The target is a DUF1877 domain-containing protein from Nocardia: MGVIMSFTRVSAAELDRLTAATEWPDDFLDELAAPAGGPSGYLDKAWAGLDHLLAQAQIAVDLCETGRPLASENYFAWSPDDVSATAKTLSRYPFDELALFFDPAAMDEAGVYPNIWVRDGDVGLHYLRHHYDGLTLVFRYAAERNSGFLQHFG

The starting design is a 67-residue minibinder: EDFVRVIAKNYERWLKPLRALRLVLKEELRDRGGEEFLKEFFERIKNADEEERKELFEELAEFAEEH

In silico complex, binder last:
Amino acid sequence: MGVIMSFTRVSAAELDRLTAATEWPDDFLDELAAPAGGPSGYLDKAWAGLDHLLAQAQIAVDLCETGRPLASENYFAWSPDDVSATAKTLSRYPFDELALFFDPAAMDEAGVYPNIWVRDGDVGLHYLRHHYDGLTLVFRYAAERNSGFLQHFG
Amino acid sequence: EDFVRVIAKNYERWLKPLRALRLVLKEELRDRGGEEFLKEFFERIKNADEEERKELFEELAEFAEEH
């Protein structure tokens, strides 16, 4: 439950097909080329906290607005160029540099979704670290393979 | 704390990430009868000047309080 973000690695050809489609079958995602064994692109609800920390650190990665809308409402296309640029940026900034900006009271006051930062305290910080490290890994993995992402945001 | 009211208090921060705002408000107001309200809200915010943006977020806070 809640607003979730995830990234599924797709080839450039798959992304072109998704971009050209005006409607896709519900099971299309099961047929994509991102098989088990690769790093997870699942970000859960961490997207808002990470987006906040990246902005506070003045790091030019916009998880929410970079993807281009597709025919389906909650899906966005990240081109291989978007993925490559983002992967390079994430690789330059380990989570410890973002952690300097973790301020639960300020984050809740500013309305950083899901507004649980004071409640969770250090558990929230570790949650963000876990997902940031996973995000960096999946972006590097995709960039090395000249892949794009199909982003679900919803 | 009603998160929709927290969002309304922080309207300036939410004007740039409208994609995130739409998704969050849709989820937060799902069981509170927010569908028609949000349709009009997002139609109006597209071309809103600063004064109308303030009014829209005040209306959001009022909706959240009543529903």

The binder meets the site with two helices. On the first, Phe3, Asn10 and Arg13 lie along the target's stretch from Glu109 to Asn115. On the second, Arg19, Ala20, Leu23 and Val24 cover a largely nonpolar target surface that includes Trp47, Cys64, Phe76 and Phe153, while binder Lys26 and Glu27 add polar contacts.

All structures and binding outcomes here come from prediction, and none has been measured. Each round alters the incumbent, the best design so far, and a change is kept only if it comes out ahead.

Q: What does F3L, in the binder's first helix, do?

A: Predicted affinity increases, and the Leu3 design becomes the incumbent. Phenylalanine rests against target Gly111, Val112, Tyr113 and Asn115, and leucine keeps all but Val112. The smaller side chain may fit this loop more comfortably, though the contacts alone do not explain the gain.

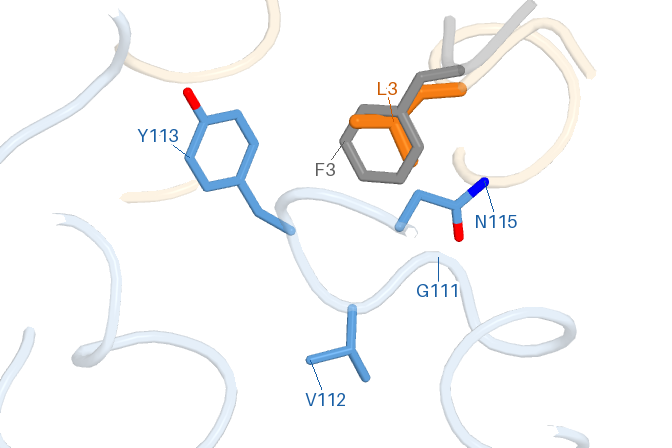
F3L is shown with the old side chain in gray, the new one in orange, and target Gly111, Val112, Tyr113 and Asn115 in blue. Here and below, any dashes link polar atoms that lie close in one sampled model; the text counts only contacts that most of the models share.

Q: How does L23P fare in the second helix?

A: It is predicted to bind far more weakly. Leucine touches target Val3, Phe153 and Gly154, whereas proline reaches only Val3. Binder Arg19 also loses its backbone hydrogen bond to target Glu65. Proline lacks an amide hydrogen and probably distorts the helix.

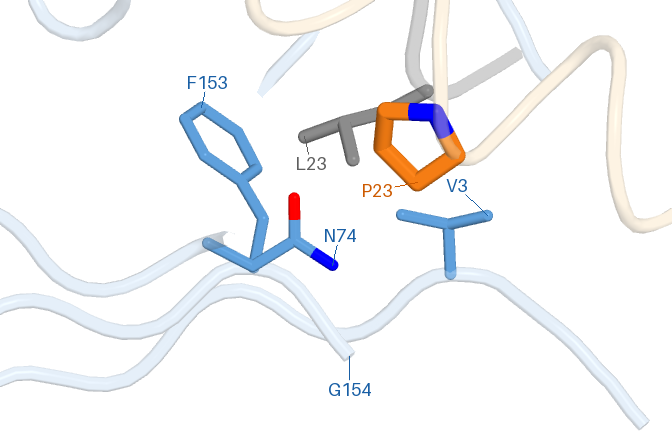
L23P is shown beside target Val3, Phe153 and Gly154.

Q: What about L23M at the same position?

A: Predicted affinity is about the same, so Leu23 stays. Methionine keeps target Phe153 and trades Val3 and Gly154 for Phe76, apparently an even exchange of nonpolar contacts.

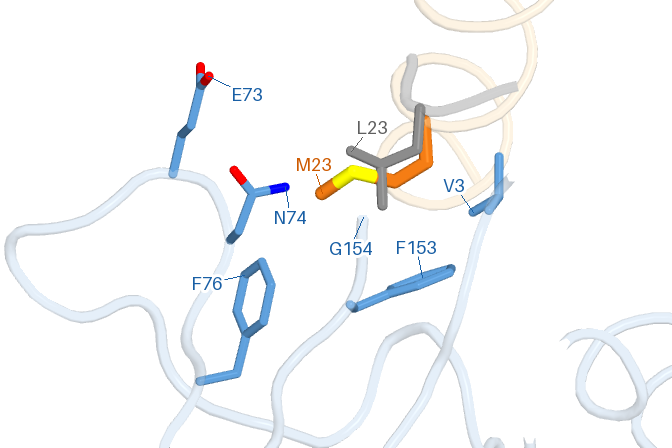
L23M appears with target Val3, Phe76, Phe153 and Gly154.

Q: What happens with R13F in the first helix?

A: Predicted affinity falls. Arginine lies against target Ala110, which phenylalanine only grazes. A rigid ring may be unable to follow the path of the long, flexible arginine.

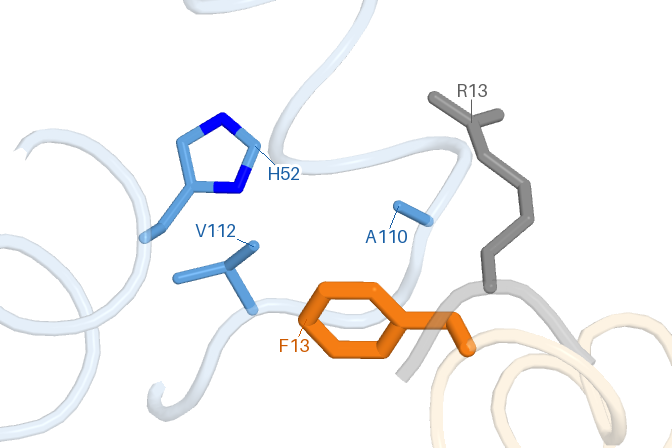
R13F is drawn near target His52, Ala110 and Val112.

Q: How does the second helix take A20M?

A: The design comes out far behind in the prediction. Methionine meets the same target residues as alanine: Trp47, Cys64 and Phe153. Binder Arg19 swaps its backbone hydrogen bond to target Glu65 for a salt bridge, and binder Leu23 leaves target Gly154, suggesting that the added bulk displaces the helix.

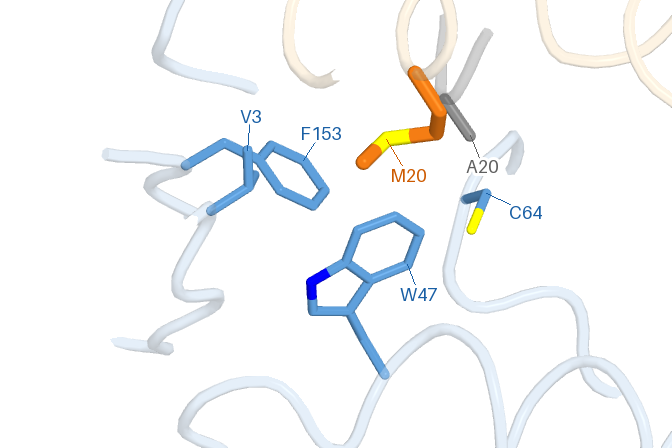
A20M is shown among target Trp47, Cys64 and Phe153.

Q: What does N10F do in the first helix?

A: It underperforms in silico. Asparagine hydrogen-bonds to the backbone of target Glu109 and touches Ala110. Phenylalanine touches both without the bond, so this round alone cannot separate the missing bond from the added ring.

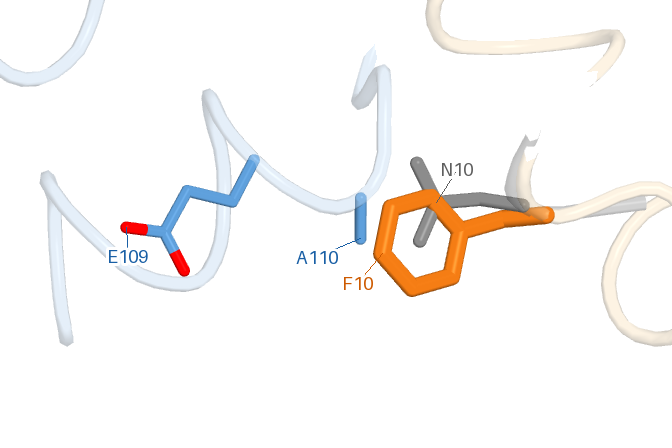
N10F appears beside target Glu109 and Ala110.

Q: What follows from V24A in the second helix?

A: Predicted affinity decreases. Valine nestles against the rings of target Trp47 and Tyr113, while alanine only brushes Val3 and Tyr113. The lost nonpolar packing is the likely cost.

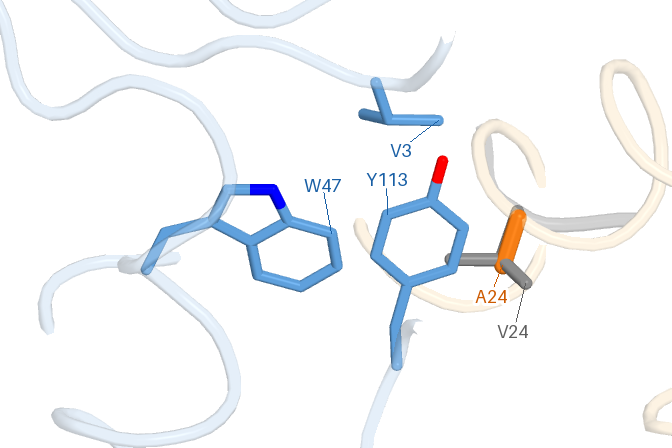
V24A is drawn with target Val3, Trp47 and Tyr113.

Q: How does L18Y, also in the second helix, compare?

A: The prediction hardly moves, and Leu18 stays. Both side chains merely skim target Glu65, so the ring seems to find nothing new to hold.

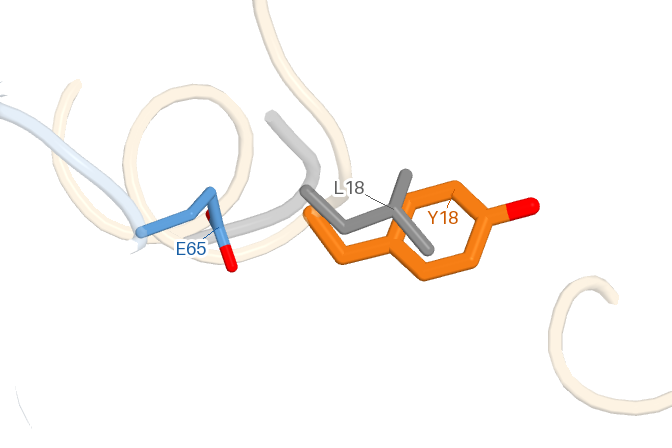
L18Y is shown near target Glu65.

Q: What does the polar change L23N bring?

A: It finishes level in the prediction and is not kept. Asparagine retains target Val3 and replaces packing against Phe153 and Gly154 with a hydrogen bond to the Phe153 backbone. Elsewhere, binder Arg19 gains a salt bridge to target Glu65, and binder Leu3 loses target Tyr113. These gains and losses may cancel.

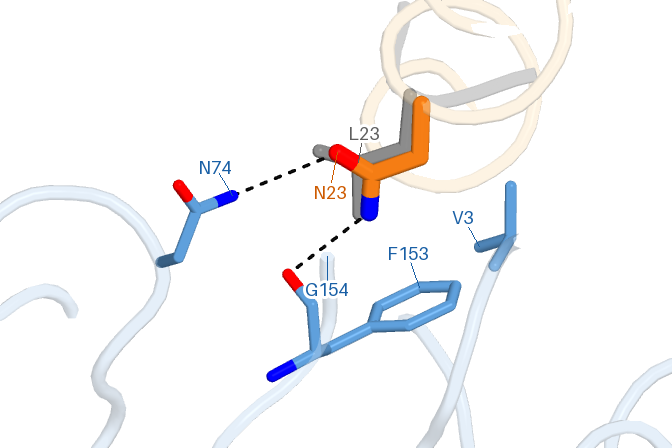
L23N appears with target Val3, Phe153 and Gly154.

Q: What happens when A20G removes a side chain?

A: Predicted affinity holds roughly steady, and Ala20 stays. Glycine makes only faint contact with target Trp47, Glu65 and Phe153, and binder Leu3 and Glu27 lose some packing. A new salt bridge from binder Arg19 to target Glu65 may compensate. Less bulk seems easier to accommodate here than more.

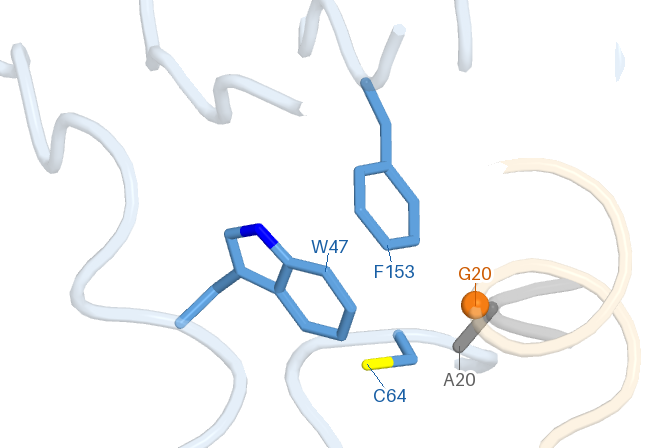
A20G is drawn among target Trp47, Cys64 and Phe153.

Q: How does N10V fare?

A: It is predicted to bind about as tightly as the incumbent, which keeps Asn10. Valine touches target Ala110 without bonding to Glu109. That hydrogen bond therefore looks dispensable, pointing to the ring as the trouble with N10F.

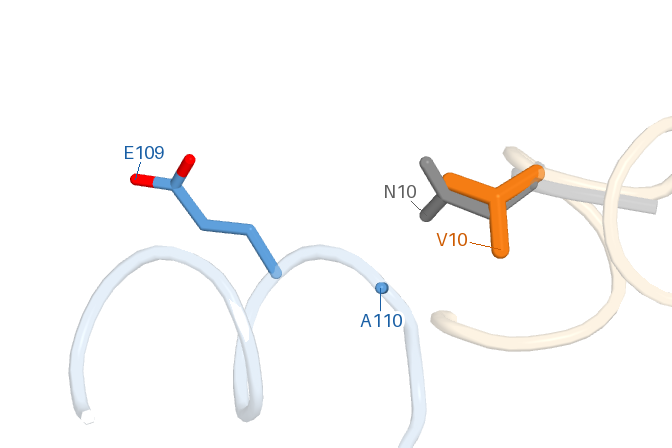
N10V is shown beside target Glu109 and Ala110.

Q: What is the effect of A20L?

A: Predicted affinity falls sharply. Leucine still meets target Trp47, Cys64 and Phe153, but its neighbours rearrange. Despite some new contacts, binder Arg19 loses target Phe153 and its backbone bond to Glu65, and binder Leu3 loses target Gly111. As with methionine, crowding is the likely cause.

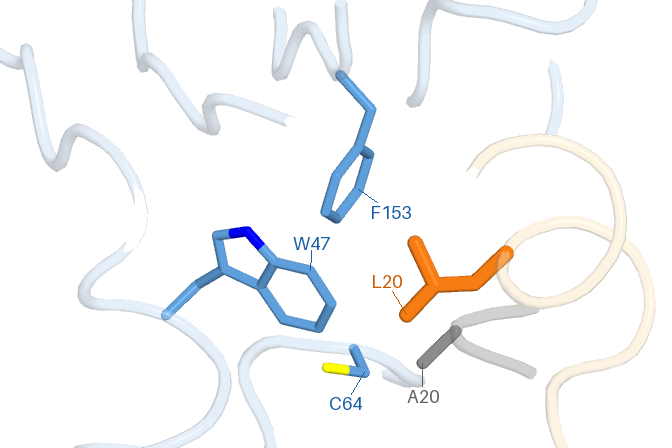
A20L appears among target Trp47, Cys64 and Phe153.

Q: Where does N10Y leave the design?

A: It comes out behind in the prediction. Tyrosine leans on target Glu109 but gives up both the hydrogen bond and the Ala110 contact. Since valine is tolerated and both aromatics are not, this position seems to have little room for a large ring.

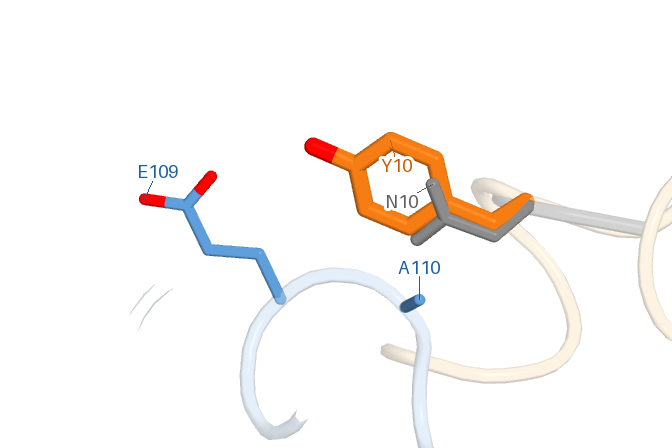
N10Y is drawn with target Glu109 and Ala110.

Q: What does A20W do?

A: It underperforms in silico by a wide margin. Tryptophan keeps alanine's partners, reaches target Met5 and hydrogen-bonds to the backbone of target Cys64. Yet binder Arg19 loses its hold on target Glu65, and binder Leu23 loses target Gly154. A large side chain can apparently collect contacts of its own while prying its neighbours away.

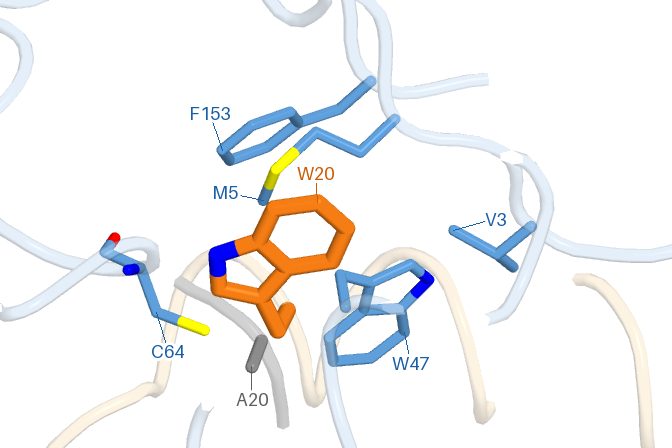
A20W is shown with target Met5, Trp47, Cys64 and Phe153.

Q: What happens when V24E introduces a charge?

A: Predicted affinity decreases steeply. Glutamate sits against target Trp47 and Tyr113, as valine does, and binder Lys16 and Pro17 even gain contacts. The probable penalty is stripping water from a carboxylate to place it against aromatic rings.

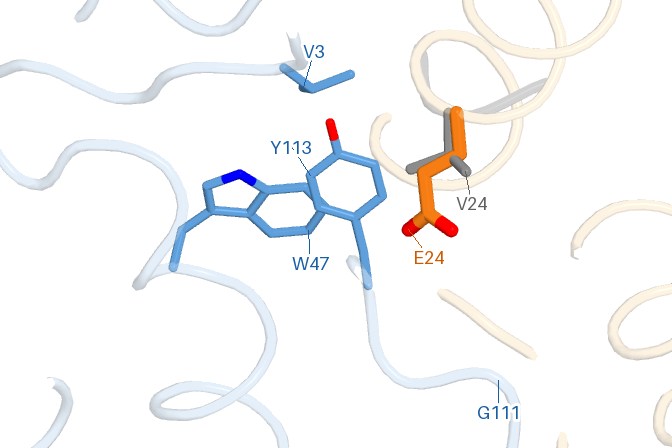
V24E appears beside target Trp47 and Tyr113.

Q: How does P17R, in the loop between the two helices, fare?

A: Predicted affinity rises, and Arg17 joins Leu3 in the incumbent. Proline scarcely reaches target Glu65, whereas arginine lies against Asp51 and Cys64 and forms salt bridges with Asp51 and Asp62. Binder Val6 also gains contact with target Glu109, and the backbone of binder Ala20 bonds to target Glu65. Pairing with the acidic patch probably helps, and a freer loop may contribute.

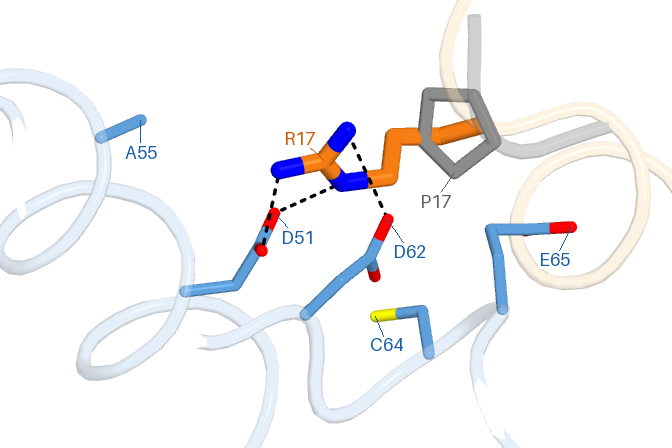
P17R is drawn with target Asp51, Asp62, Cys64 and Glu65.

Q: What does L23M do with Arg17 in place?

A: Again the prediction is essentially unchanged, and Leu23 stays. Methionine makes the same trade of target Val3 and Gly154 for Phe76, while binder Arg17 slips off target Cys64 at no evident net cost.

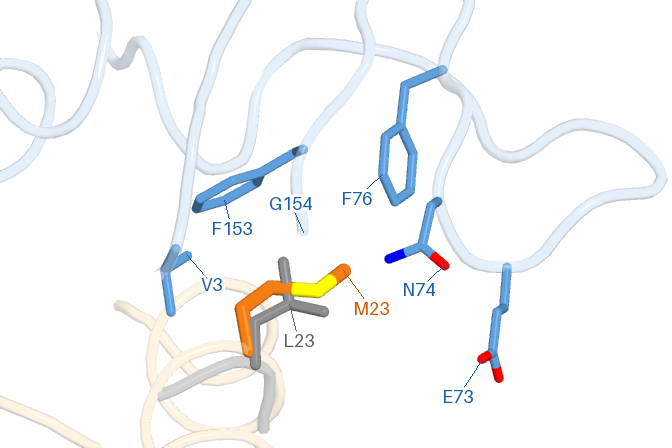
L23M is shown beside target Val3, Phe76, Phe153 and Gly154.

Q: What comes of L18R, next to the loop arginine?

A: The design ties in silico, so Leu18 remains. Where leucine only skims target Glu65, the new residue bonds to it through the backbone, and binder Arg19 adds a salt bridge to it. However, binder Arg17 loses its bridge to target Asp62 and its packing against Asp51 and Cys64, which may offset those gains.

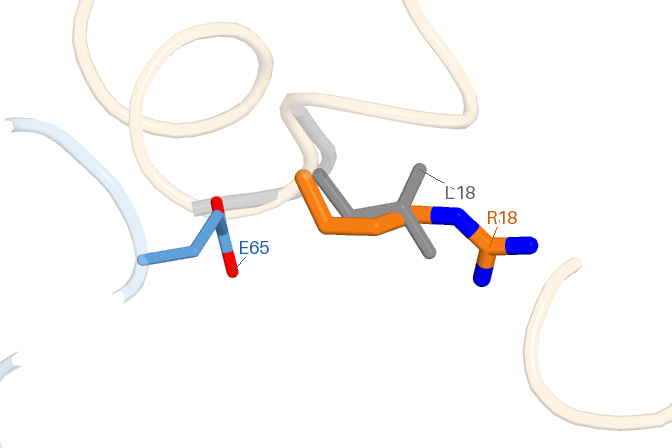
L18R appears near target Glu65.

Q: How does L23K compare?

A: Predicted affinity stays about level, and the change is not kept. Lysine gives up target Val3 and Gly154, lies along Phe76 and Phe153, and hydrogen-bonds to Asn74 and the backbones of Glu73 and Phe153. Binder Arg17 loses target Cys64. Lysine's hydrocarbon stem plausibly stands in for leucine while its charged tip finds polar partners.

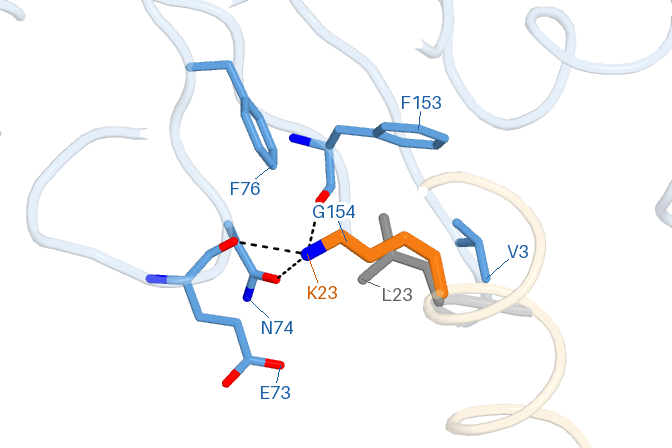
L23K is drawn with target Glu73, Asn74, Phe76 and Phe153.

The best design carries F3L and P17R, has a confidently modelled interface, and is predicted to bind far more tightly than the start: EDLVRVIAKNYERWLKRLRALRLVLKEELRDRGGEEFLKEFFERIKNADEEERKELFEELAEFAEEH

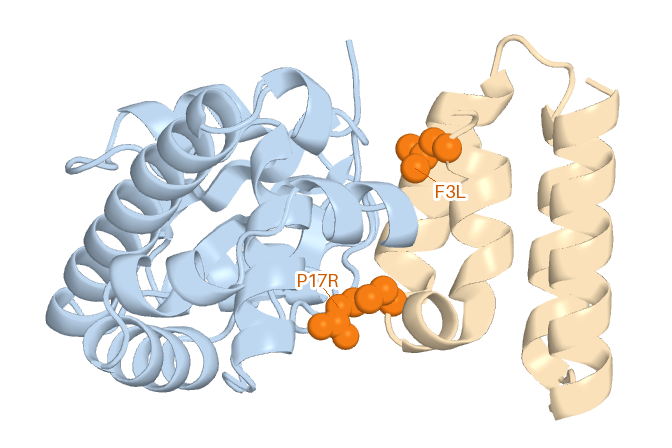
The final complex shows the target in pale blue and the binder in pale orange, with binder Leu3 and Arg17 as orange spheres.

The predictions favor a helix seated closely against target Trp47, Cys64 and Phe153. Binder position 20 needs to be small, alanine or glycine. Methionine, leucine and tryptophan each carry a large predicted cost, and each breaks the backbone bond between binder Arg19 and target Glu65. Binder position 24 does best with nonpolar valine, as alanine falls behind and glutamate far behind. Position 23 accepts leucine, methionine, asparagine or lysine, but proline should be avoided.

Around that core, the predictions favor arginine at binder position 17, facing target Asp51 and Asp62, and leucine over phenylalanine at binder position 3. They prefer asparagine or valine at position 10 and arginine at 13 to the aromatic rings tried there, while position 18 makes little difference. Binder Arg19, Lys26 and Glu27 engage target Glu65, Glu73 and Gly2 respectively, but no round changes them, so their importance remains untested.